The binder covered a largely hydrophobic patch on a bacterial HicB family protein, where a helix lies beside strands, with the N-terminus and polar loop residues at the rim. The binder was an antibody Fv, and its VH and VL chains are numbered sequentially here.

Target sequence: MTYKGYTGRVEFDDEAMTFHGEVIGIRDVVTFQGKTVNELEKAFHDSVDDYLDMCKSRGEEPEKPFSGSSW

Starting design: VH: QVQLVQSGGEVKKPGASVKVSCKASGYISDKDIISWVRQAPGQGLEWMGWIVMGFGVKNYEQKFQGRVTMTTDTSTGTAYMELRSLTSDDTAVYYCARLLKDDDSDDDFIAMDVWGQGTTVTVSS VL: DIQLTQSPDSLAVSLGERATINCKSSQSLFDSDLNENVLAWYQQKPGQPPKLLIYWASRRASGVPDRFSGSGSGTDFTLTISSLQAEDVAVYYCQQNLNKTYTFGGGTKVDIK

Predicted structure:
């Protein structure tokens, strides 16, 4: 799943009945979860927005997702 | 209305694999969920697993873990189910089905409202 | 693991009479987050895929005739066909989806007496 150029990887935990996700391709640990597909999408979007807001408040450039070539 | 169109029937030998396709005609979103269900001759319905179209997240019935792989291609609106290490017990009609959405609910795991026509897989020596 | 037991295995009912099919779950199907019992009923005719009739125990799916109704809660559920028609000859399955896993009952064959 993607949002604002970031990619989320999601798994379903069938014991907890919960979706767990992680934003990939960045060094910061950004995770999210939800009980439904709609909740999961919202949590993903909120987590990316929170990360970007945190970077802005610190005067830092957000990391680009792991999809860009170093070439 | 969405229709689910499945790939044609297949005859396989024991130990082979089969990959069934399920293409949505009409609109299908990244949040739509495709379930796979099979039915052996003269038997009831058996759930195999589901996959979320655009998220790639999936859940397999325990019996099929290790033998089944479900994937999607969002550019074509197609879901796939691959079953490996086939035996004669895998002879069945394989259905794909889209899960019902309720407009007023956050629940996206309801009953199966749109079904494909089925794909017959025959495993014989 | 949730087991669904349907009864009877087969049923013969005269045209225009009431058909009653039971589904019993090994555990409660009530989902407190939804405030619903997550049980569905399907009709399947030979050579056809299943067709959804009822979801959340009692909600009729779109286009399903009023003679089909679902009832029950917790572990005991019923599909009722109030006035059996010739086109209602089929196998009927209940299905649960608590915990985002799906289980079907064994089916009940309905015939005209």
């Amino acid at each position: 799943m993607t949002y604002k150029g970031y990619t989320g990887r999601v798994e379903f935990d069938d014991e907890a009945m919960t979706f767990h996700g992680e934003v990939i391709g960045i060094r910061d640990v950004v995770t999210f979860q939800g009980k439904t597909v709609n909740e999961l999408e919202k949590a993903f979007h909120d987590s990316v927005d929170d990360y970007l807001d945190m970077c802005k408040s610190r005067g830092e450039e957000p990391e680009k997702p792991f999809s860009g070539s170093s070439w | 209305q969405v229709q689910l169109v499945q790939s044609g029937g297949e005859v396989k030998k024991p130990g082979a694999s089969v990959k069934v396709s399920c293409k949505a005609s009409g609109y299908i979103s990244d949040k739509d969920i495709i379930s796979w269900v099979r039915q052996a001759p003269g038997q009831g319905l058996e759930w195999m697993g589901w996959i979320v179209m655009g998220f790639g997240v999936k859940n397999y019935e325990q019996k099929f873990q290790g033998r089944v792989t479900m994937t999607t291609d969002t550019s074509t609106g197609t879901a796939y189910m691959e079953l490996r290490s086939l035996t004669s017990d895998d002879t069945a009609v394989y259905y794909c089905a889209r899960l019902l959405k309720d407009d007023d609910s956050d629940d996206d795991f309801i009953a199966m409202d749109v079904w494909g026509q089925g794909t017959t897989v025959t495993v014989s020596s | 693991d949730i087991q669904l037991t349907q009864s009877p295995d087969s049923l013969a009912v005269s045209l225009g009479e009431r058909a009653t099919i039971n589904c019993k779950s090994s555990q409660s199907l009530f989902d407190s987050d939804l405030n619903e019992n997550v049980l569905a009923w399907y009709q399947q005719k030979p050579g056809q895929p299943p067709k959804l009739l009822i979801y959340w125990a009692s909600r009729r799916a779109s286009g399903v005739p009023d003679r089909f109704s679902g009832s029950g809660s917790g572990t005991d559920f019923t599909l009722t066909i109030s006035s059996l028609q010739a086109e209602d000859v089929a196998v009927y399955y209940c299905q649960q989806n608590l915990n985002k896993t799906y289980t079907f009952g064994g089916g009940t064959k309905v015939d005209i007496k």

At the outset, target Val37 on the helix was surrounded by side chains from all three VH loops, while target Phe12 and Phe19 on the strands met VH Trp50, VH Val57 and VL Lys100. All structures and binding outcomes described here were computed, and none was measured.

## Mutant 1: VH Trp50

Changing VH Trp50 to Tyr reduced predicted binding. The tryptophan, in CDR-H2, had rested against target Phe12 and Phe19. The mutant could not be placed reliably, so its contacts were unknown, but a smaller, more polar ring may have covered this aromatic pair less well.

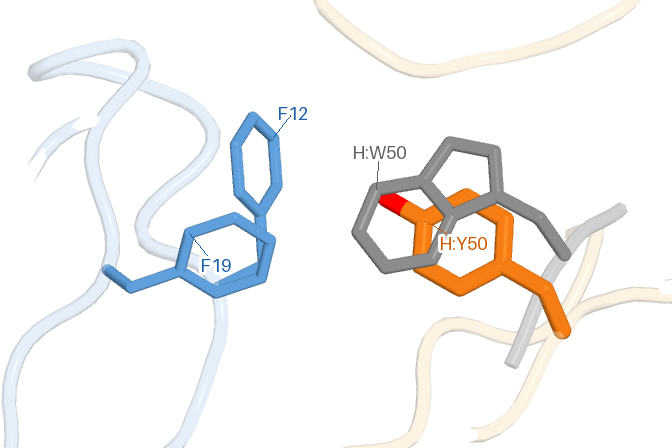
VH Trp50 to Tyr beside target Phe12 and Phe19, with the old side chain in gray, the new in orange and target residues in blue. Here and below, any dashes link polar atoms that lie close in one sampled model; some don't hold up in repeat predictions, and the text doesn't count them.

## Mutant 2: VH Asp108

VH Asp108 to Ser left predicted binding essentially unchanged and was not kept. In CDR-H3, the aspartate had hydrogen-bonded to the backbone of target Val37 and Asn38. Serine retained only the bond to Val37, but VH Asp106 gained bonds to target Thr36 and Asn38, perhaps compensating.

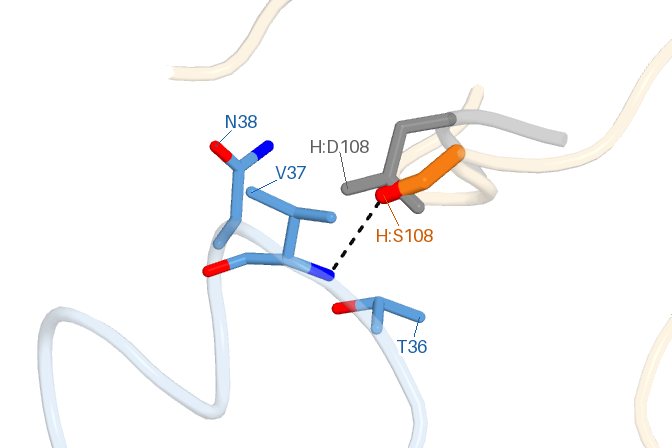
VH Asp108 to Ser, with target Thr36, Val37 and Asn38.

## Mutant 3: VL Asp33 and Lys100

Together, VL Asp33 to Tyr and VL Lys100 to Gln were predicted to diminish binding. Asp33, in CDR-L1, had only grazed target Lys35, whereas Lys100, in CDR-L3, had hydrogen-bonded to its backbone. Disturbing that bond was a possible cause, although no dependable structure emerged and the substitutions could not be separated.

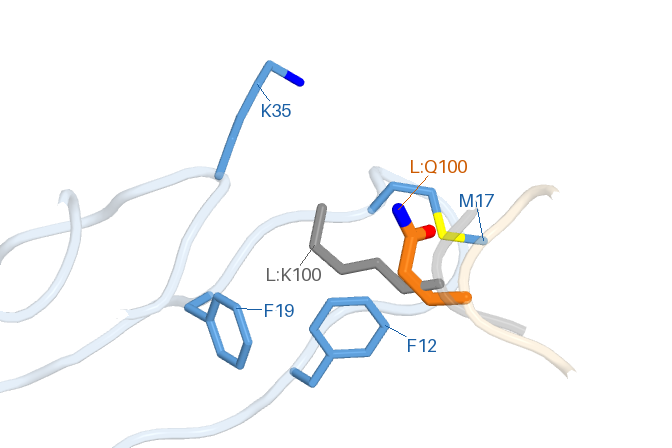
VL Lys100 to Gln, with target Phe12, Met17, Phe19 and Lys35.

## Mutant 4: VH Phe55 and Asp108, VL Asp33

A mutant combining VH Phe55 to Gly, VH Asp108 to Arg and VL Asp33 to Glu was predicted to bind far more weakly. Phe55, in CDR-H2, had lain against target Met1, Val37, Leu40 and Glu41. Glycine would remove that packing, and arginine is poorly suited to the start of a helix, where backbone amides favor hydrogen-bond acceptors. Either could have contributed, but the mutant's position on the target was uncertain.

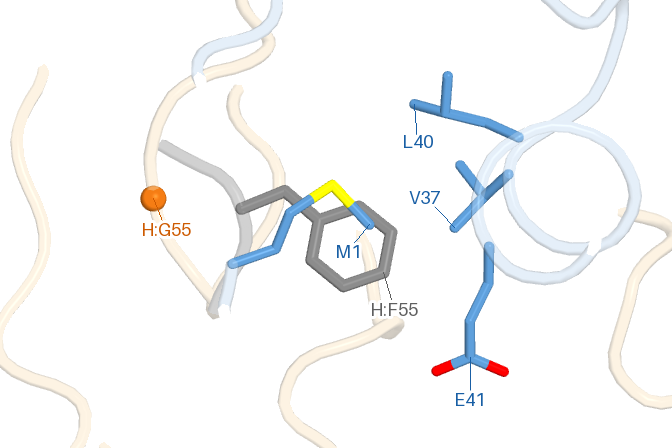
VH Phe55 to Gly, overlaid on the earlier design's pose, with target Met1, Val37, Leu40 and Glu41.

## Mutant 5: VH Gly54, Phe55 and Val57

With VH Gly54 to Phe, Phe55 to Tyr and Val57 to Thr, all in CDR-H2, predicted binding was greatly reduced. Gly54 had scarcely reached target Met1, while Val57 had sat against target Val10, Glu11, Phe12 and Phe19. No reliable complex was obtained. Added bulk at the glycine or a hydroxyl against the hydrophobic strands might have been unfavorable.

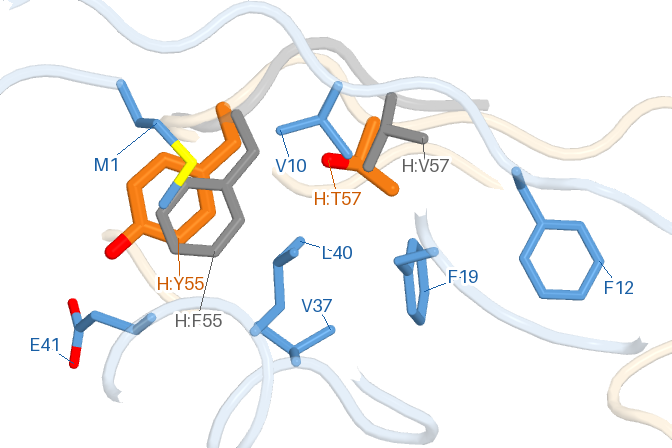
VH Phe55 to Tyr and Val57 to Thr, overlaid on the earlier design's pose, with target residues including Val10, Phe12, Phe19 and Leu40.

## Mutant 6: VH Asp106

After VH Asp106 to Asn, predicted binding was about the same, so the starting design remained the best design so far. This CDR-H3 aspartate had lain near the like charge of target Glu39. Asparagine hydrogen-bonded to both that glutamate and target Thr36, yet the apparently better pairing brought no clear benefit.

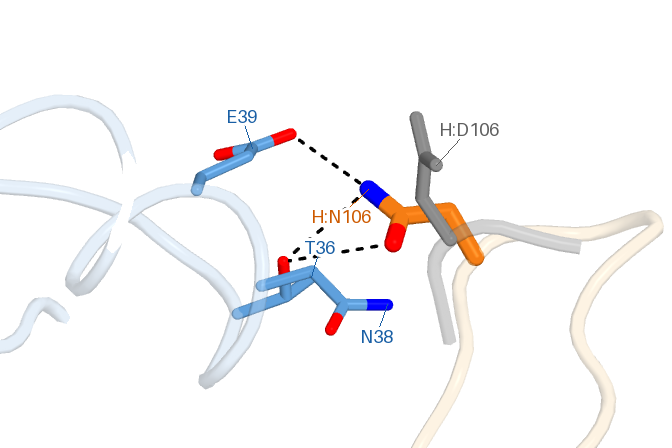
VH Asp106 to Asn, with target Thr36, Asn38 and Glu39.

## Mutant 7: VH Lys31 and Phe55, VL Val38

VH Lys31 to Leu, VH Phe55 to Tyr and VL Val38 to Ala together improved predicted binding, and all were carried forward. In CDR-H1, leucine kept the lysine's packing against target Val37 and Glu41, but gave up its salt bridge to Glu41 and hydrogen bond to target Asn38. Tyr55 preserved the ring's hydrophobic contacts and added a hydrogen bond to target Glu41. VL position 38 made no consistent contact before or after. Elsewhere, VH Asp106 gained a bond to target Asn38, and VH Asp108 lost its packing against target Val37. The salt bridge thus appeared dispensable here, although no single substitution could be credited.

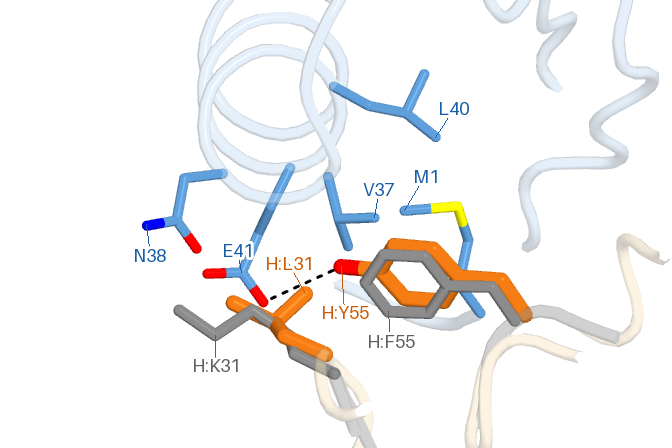
VH Phe55 to Tyr and Lys31 to Leu, with target Met1, Val37, Asn38, Leu40 and Glu41.

## Mutant 8: VH Lys58, VL Phe30

Adding VH Lys58 to Thr and VL Phe30 to Leu was predicted to boost binding, and this mutant became the best design so far. Neither original residue had steadily touched the target, and of the replacements only Thr58 brushed it, at Phe12. Other residues gained packing: VH Leu31 with target Asn38, VH Val52 with target Phe19, and VH Tyr55 with target Val10. Meanwhile, Tyr55 lost its hydrogen bond to target Glu41, and VL Asp33 lost a salt bridge to target Lys35. The benefit may therefore have come indirectly, through resettling of the loops.

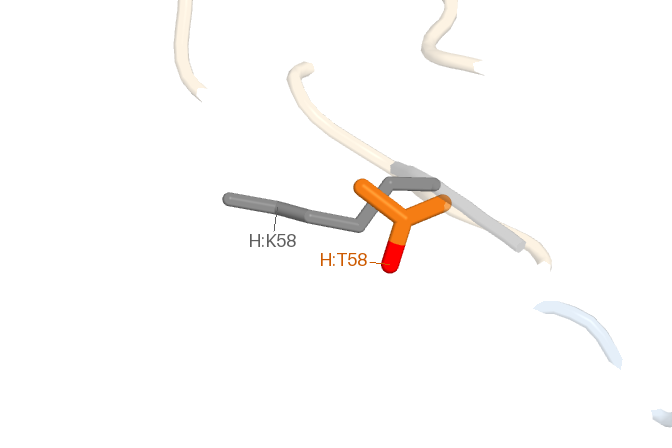
VH Lys58 to Thr, with no target residue near enough to be drawn.

## Mutant 9: VH Gly54 and Tyr55, VL Lys100

The combination of VH Gly54 to Ala, VH Tyr55 to Glu and VL Lys100 to Tyr was far inferior by the score. Tyr55 had packed against target Met1, Val10, Leu40 and Glu41, so glutamate would bring negative charge into a hydrophobic site beside another acid. Replacing Lys100 also risked its bond to the target backbone. Both explanations remained inferences, since the binding geometry was unresolved.

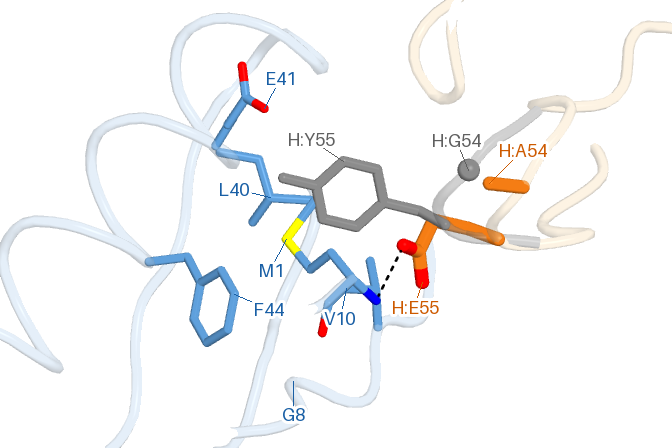
VH Tyr55 to Glu and Gly54 to Ala, with target residues including Met1, Val10, Leu40 and Glu41.

## Mutant 10: VH Thr58 and Asp108, VL Asn99

VH Thr58 to Ile, VH Asp108 to Leu and VL Asn99 to Phe sharply reduced predicted binding. Each exchanged a polar side chain for a hydrophobic one. Asn99 had touched target Met17, and Asp108 had made a hydrogen bond to the backbone of target Val37, which a leucine side chain cannot supply. Without a trustworthy model of the complex, the cause stayed open.

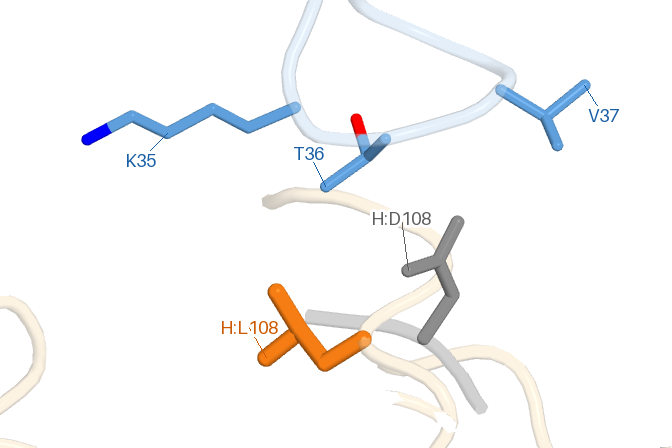
VH Asp108 to Leu, with target Lys35, Thr36 and Val37.

## Mutant 11: VL Asn99

With VL Asn99 to Arg alone, the Fv was predicted to bind more tightly, and the substitution was retained. Arginine kept this CDR-L3 position's contact with target Met17 and added hydrogen bonds to the backbone of target Asp14 and Glu15. Its reach and positive charge probably suited this acidic loop.

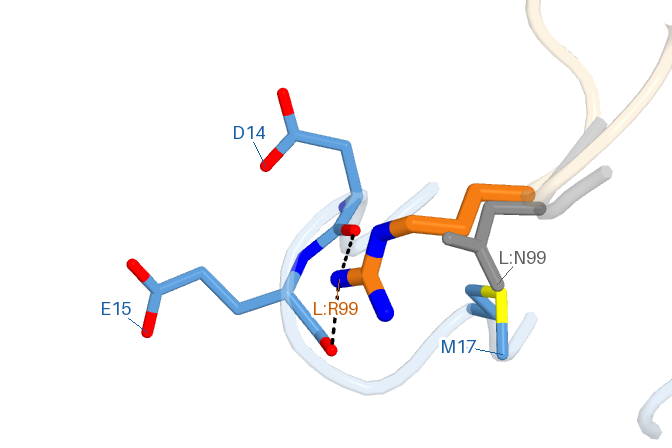
VL Asn99 to Arg, with target Asp14, Glu15 and Met17.

## Mutant 12: VH Asp103, VL Arg99 and Lys100

VH Asp103 to Glu, VL Arg99 to Asn and VL Lys100 to Met were predicted to diminish binding greatly. VH position 103 had no stable target contact in either form. The new VL residues still packed against target Met17 and Phe12, but the hydrogen bonds to the backbone of target Asp14, Glu15 and Lys35 disappeared, which plausibly explained the decline.

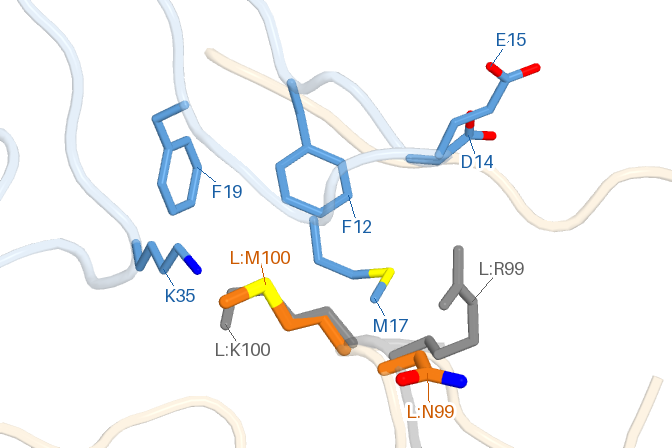
VL Lys100 to Met and Arg99 to Asn, with target residues including Asp14, Glu15 and Lys35.

## Mutant 13: VH Asp30, VL Arg99 and Lys100

When VH Asp30 to Leu accompanied VL Arg99 to Asn and VL Lys100 to Met, predicted binding was reduced. Leucine, in CDR-H1, touched target Met1 as the aspartate had. The same CDR-L3 hydrogen bonds were lost, along with that between VH Asp106 and target Asn38. The contacts did not explain why the penalty was smaller than in the preceding mutant.

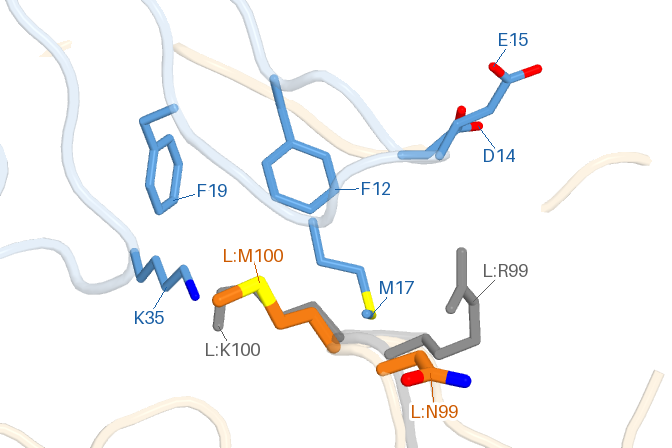
VL Lys100 to Met and Arg99 to Asn, with target Phe12, Asp14, Glu15, Met17, Phe19 and Lys35.

## Mutant 14: VL Lys100

On its own, VL Lys100 to Met was far inferior by the score to the best design so far. Methionine packed against target Phe12 and Met17 but lacked the lysine's hydrogen bond to the backbone of target Lys35, and VH Val52 lost contact with target Phe19. Because both side chains are long and flexible, the result pointed to the lysine's charged amino group as the important feature.

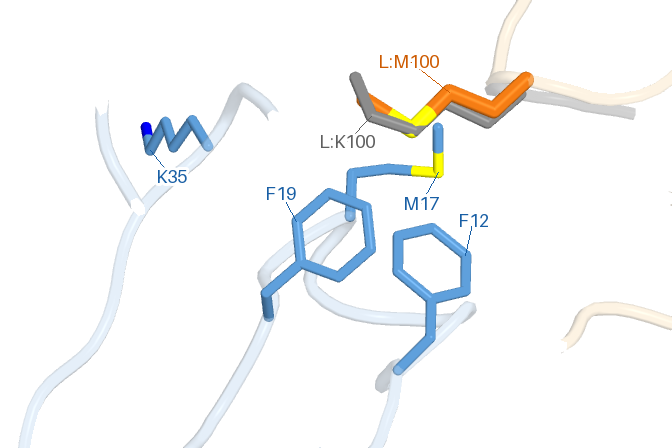
VL Lys100 to Met, with target Phe12, Met17, Phe19 and Lys35.

## Mutant 15: VH Tyr55, Asp106 and Asp108

A mutant carrying VH Tyr55 to Arg, Asp106 to Tyr and Asp108 to Asn was predicted to bind much more weakly. Tyr55 had nestled among target Met1, Val10, Leu40, Glu41 and Phe44, while the aspartates had hydrogen-bonded to the start of the target helix. The mutant had no well-defined placement, but a charge in the tyrosine's mostly hydrophobic site may have contributed.

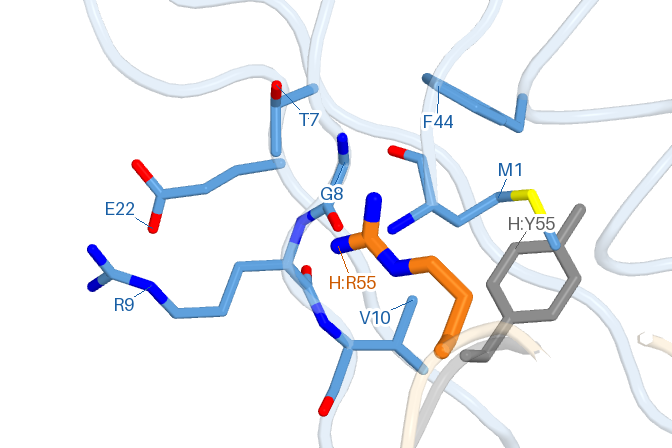
VH Tyr55 to Arg, overlaid on the earlier design's pose, with target residues including Met1, Val10 and Phe44.

## The final design and the target's preferences

Mutant 11 was the best design overall: VH: QVQLVQSGGEVKKPGASVKVSCKASGYISDLDIISWVRQAPGQGLEWMGWIVMGYGVTNYEQKFQGRVTMTTDTSTGTAYMELRSLTSDDTAVYYCARLLKDDDSDDDFIAMDVWGQGTTVTVSS VL: DIQLTQSPDSLAVSLGERATINCKSSQSLLDSDLNENALAWYQQKPGQPPKLLIYWASRRASGVPDRFSGSGSGTDFTLTISSLQAEDVAVYYCQQNLRKTYTFGGGTKVDIK

It carried VH Lys31 to Leu, Phe55 to Tyr and Lys58 to Thr, with VL Phe30 to Leu, Val38 to Ala and Asn99 to Arg. Its predicted binding was greatly improved over the start, and its interface was modelled with moderate confidence.

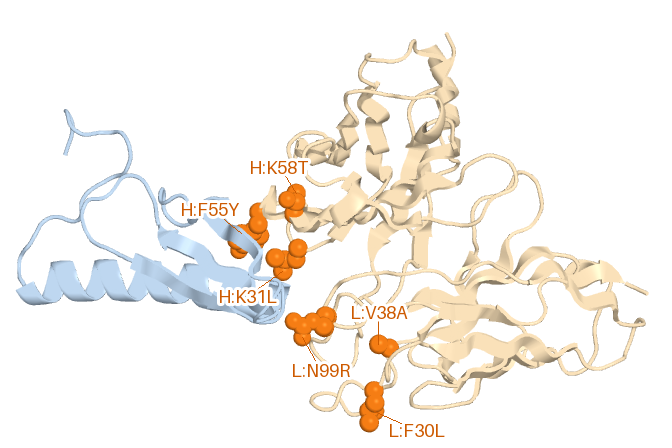
The final complex, with the target in pale blue, the binder in pale orange and side chains that differ from the start as orange spheres.

The predictions favored a hydrophobic center, with tryptophan at VH 50 against target Phe12 and Phe19 and an aromatic ring at VH 55 beside the helix. VH Leu31, Ile33, Val52, Val57 and Phe109 completed this surface, although none was tested alone. At the rim, they favored hydrogen bonds to the target backbone, from arginine at VL 99, lysine at VL 100 and a small polar residue, aspartate or serine, at VH 108. VH 106 accepted aspartate or asparagine.

The clearest substitutions to avoid were tyrosine at VH 50 and methionine at VL 100. On the weaker evidence of combined substitutions, the predictions also disfavored glycine or a charged residue at VH 55, and bulky residues at VH 108.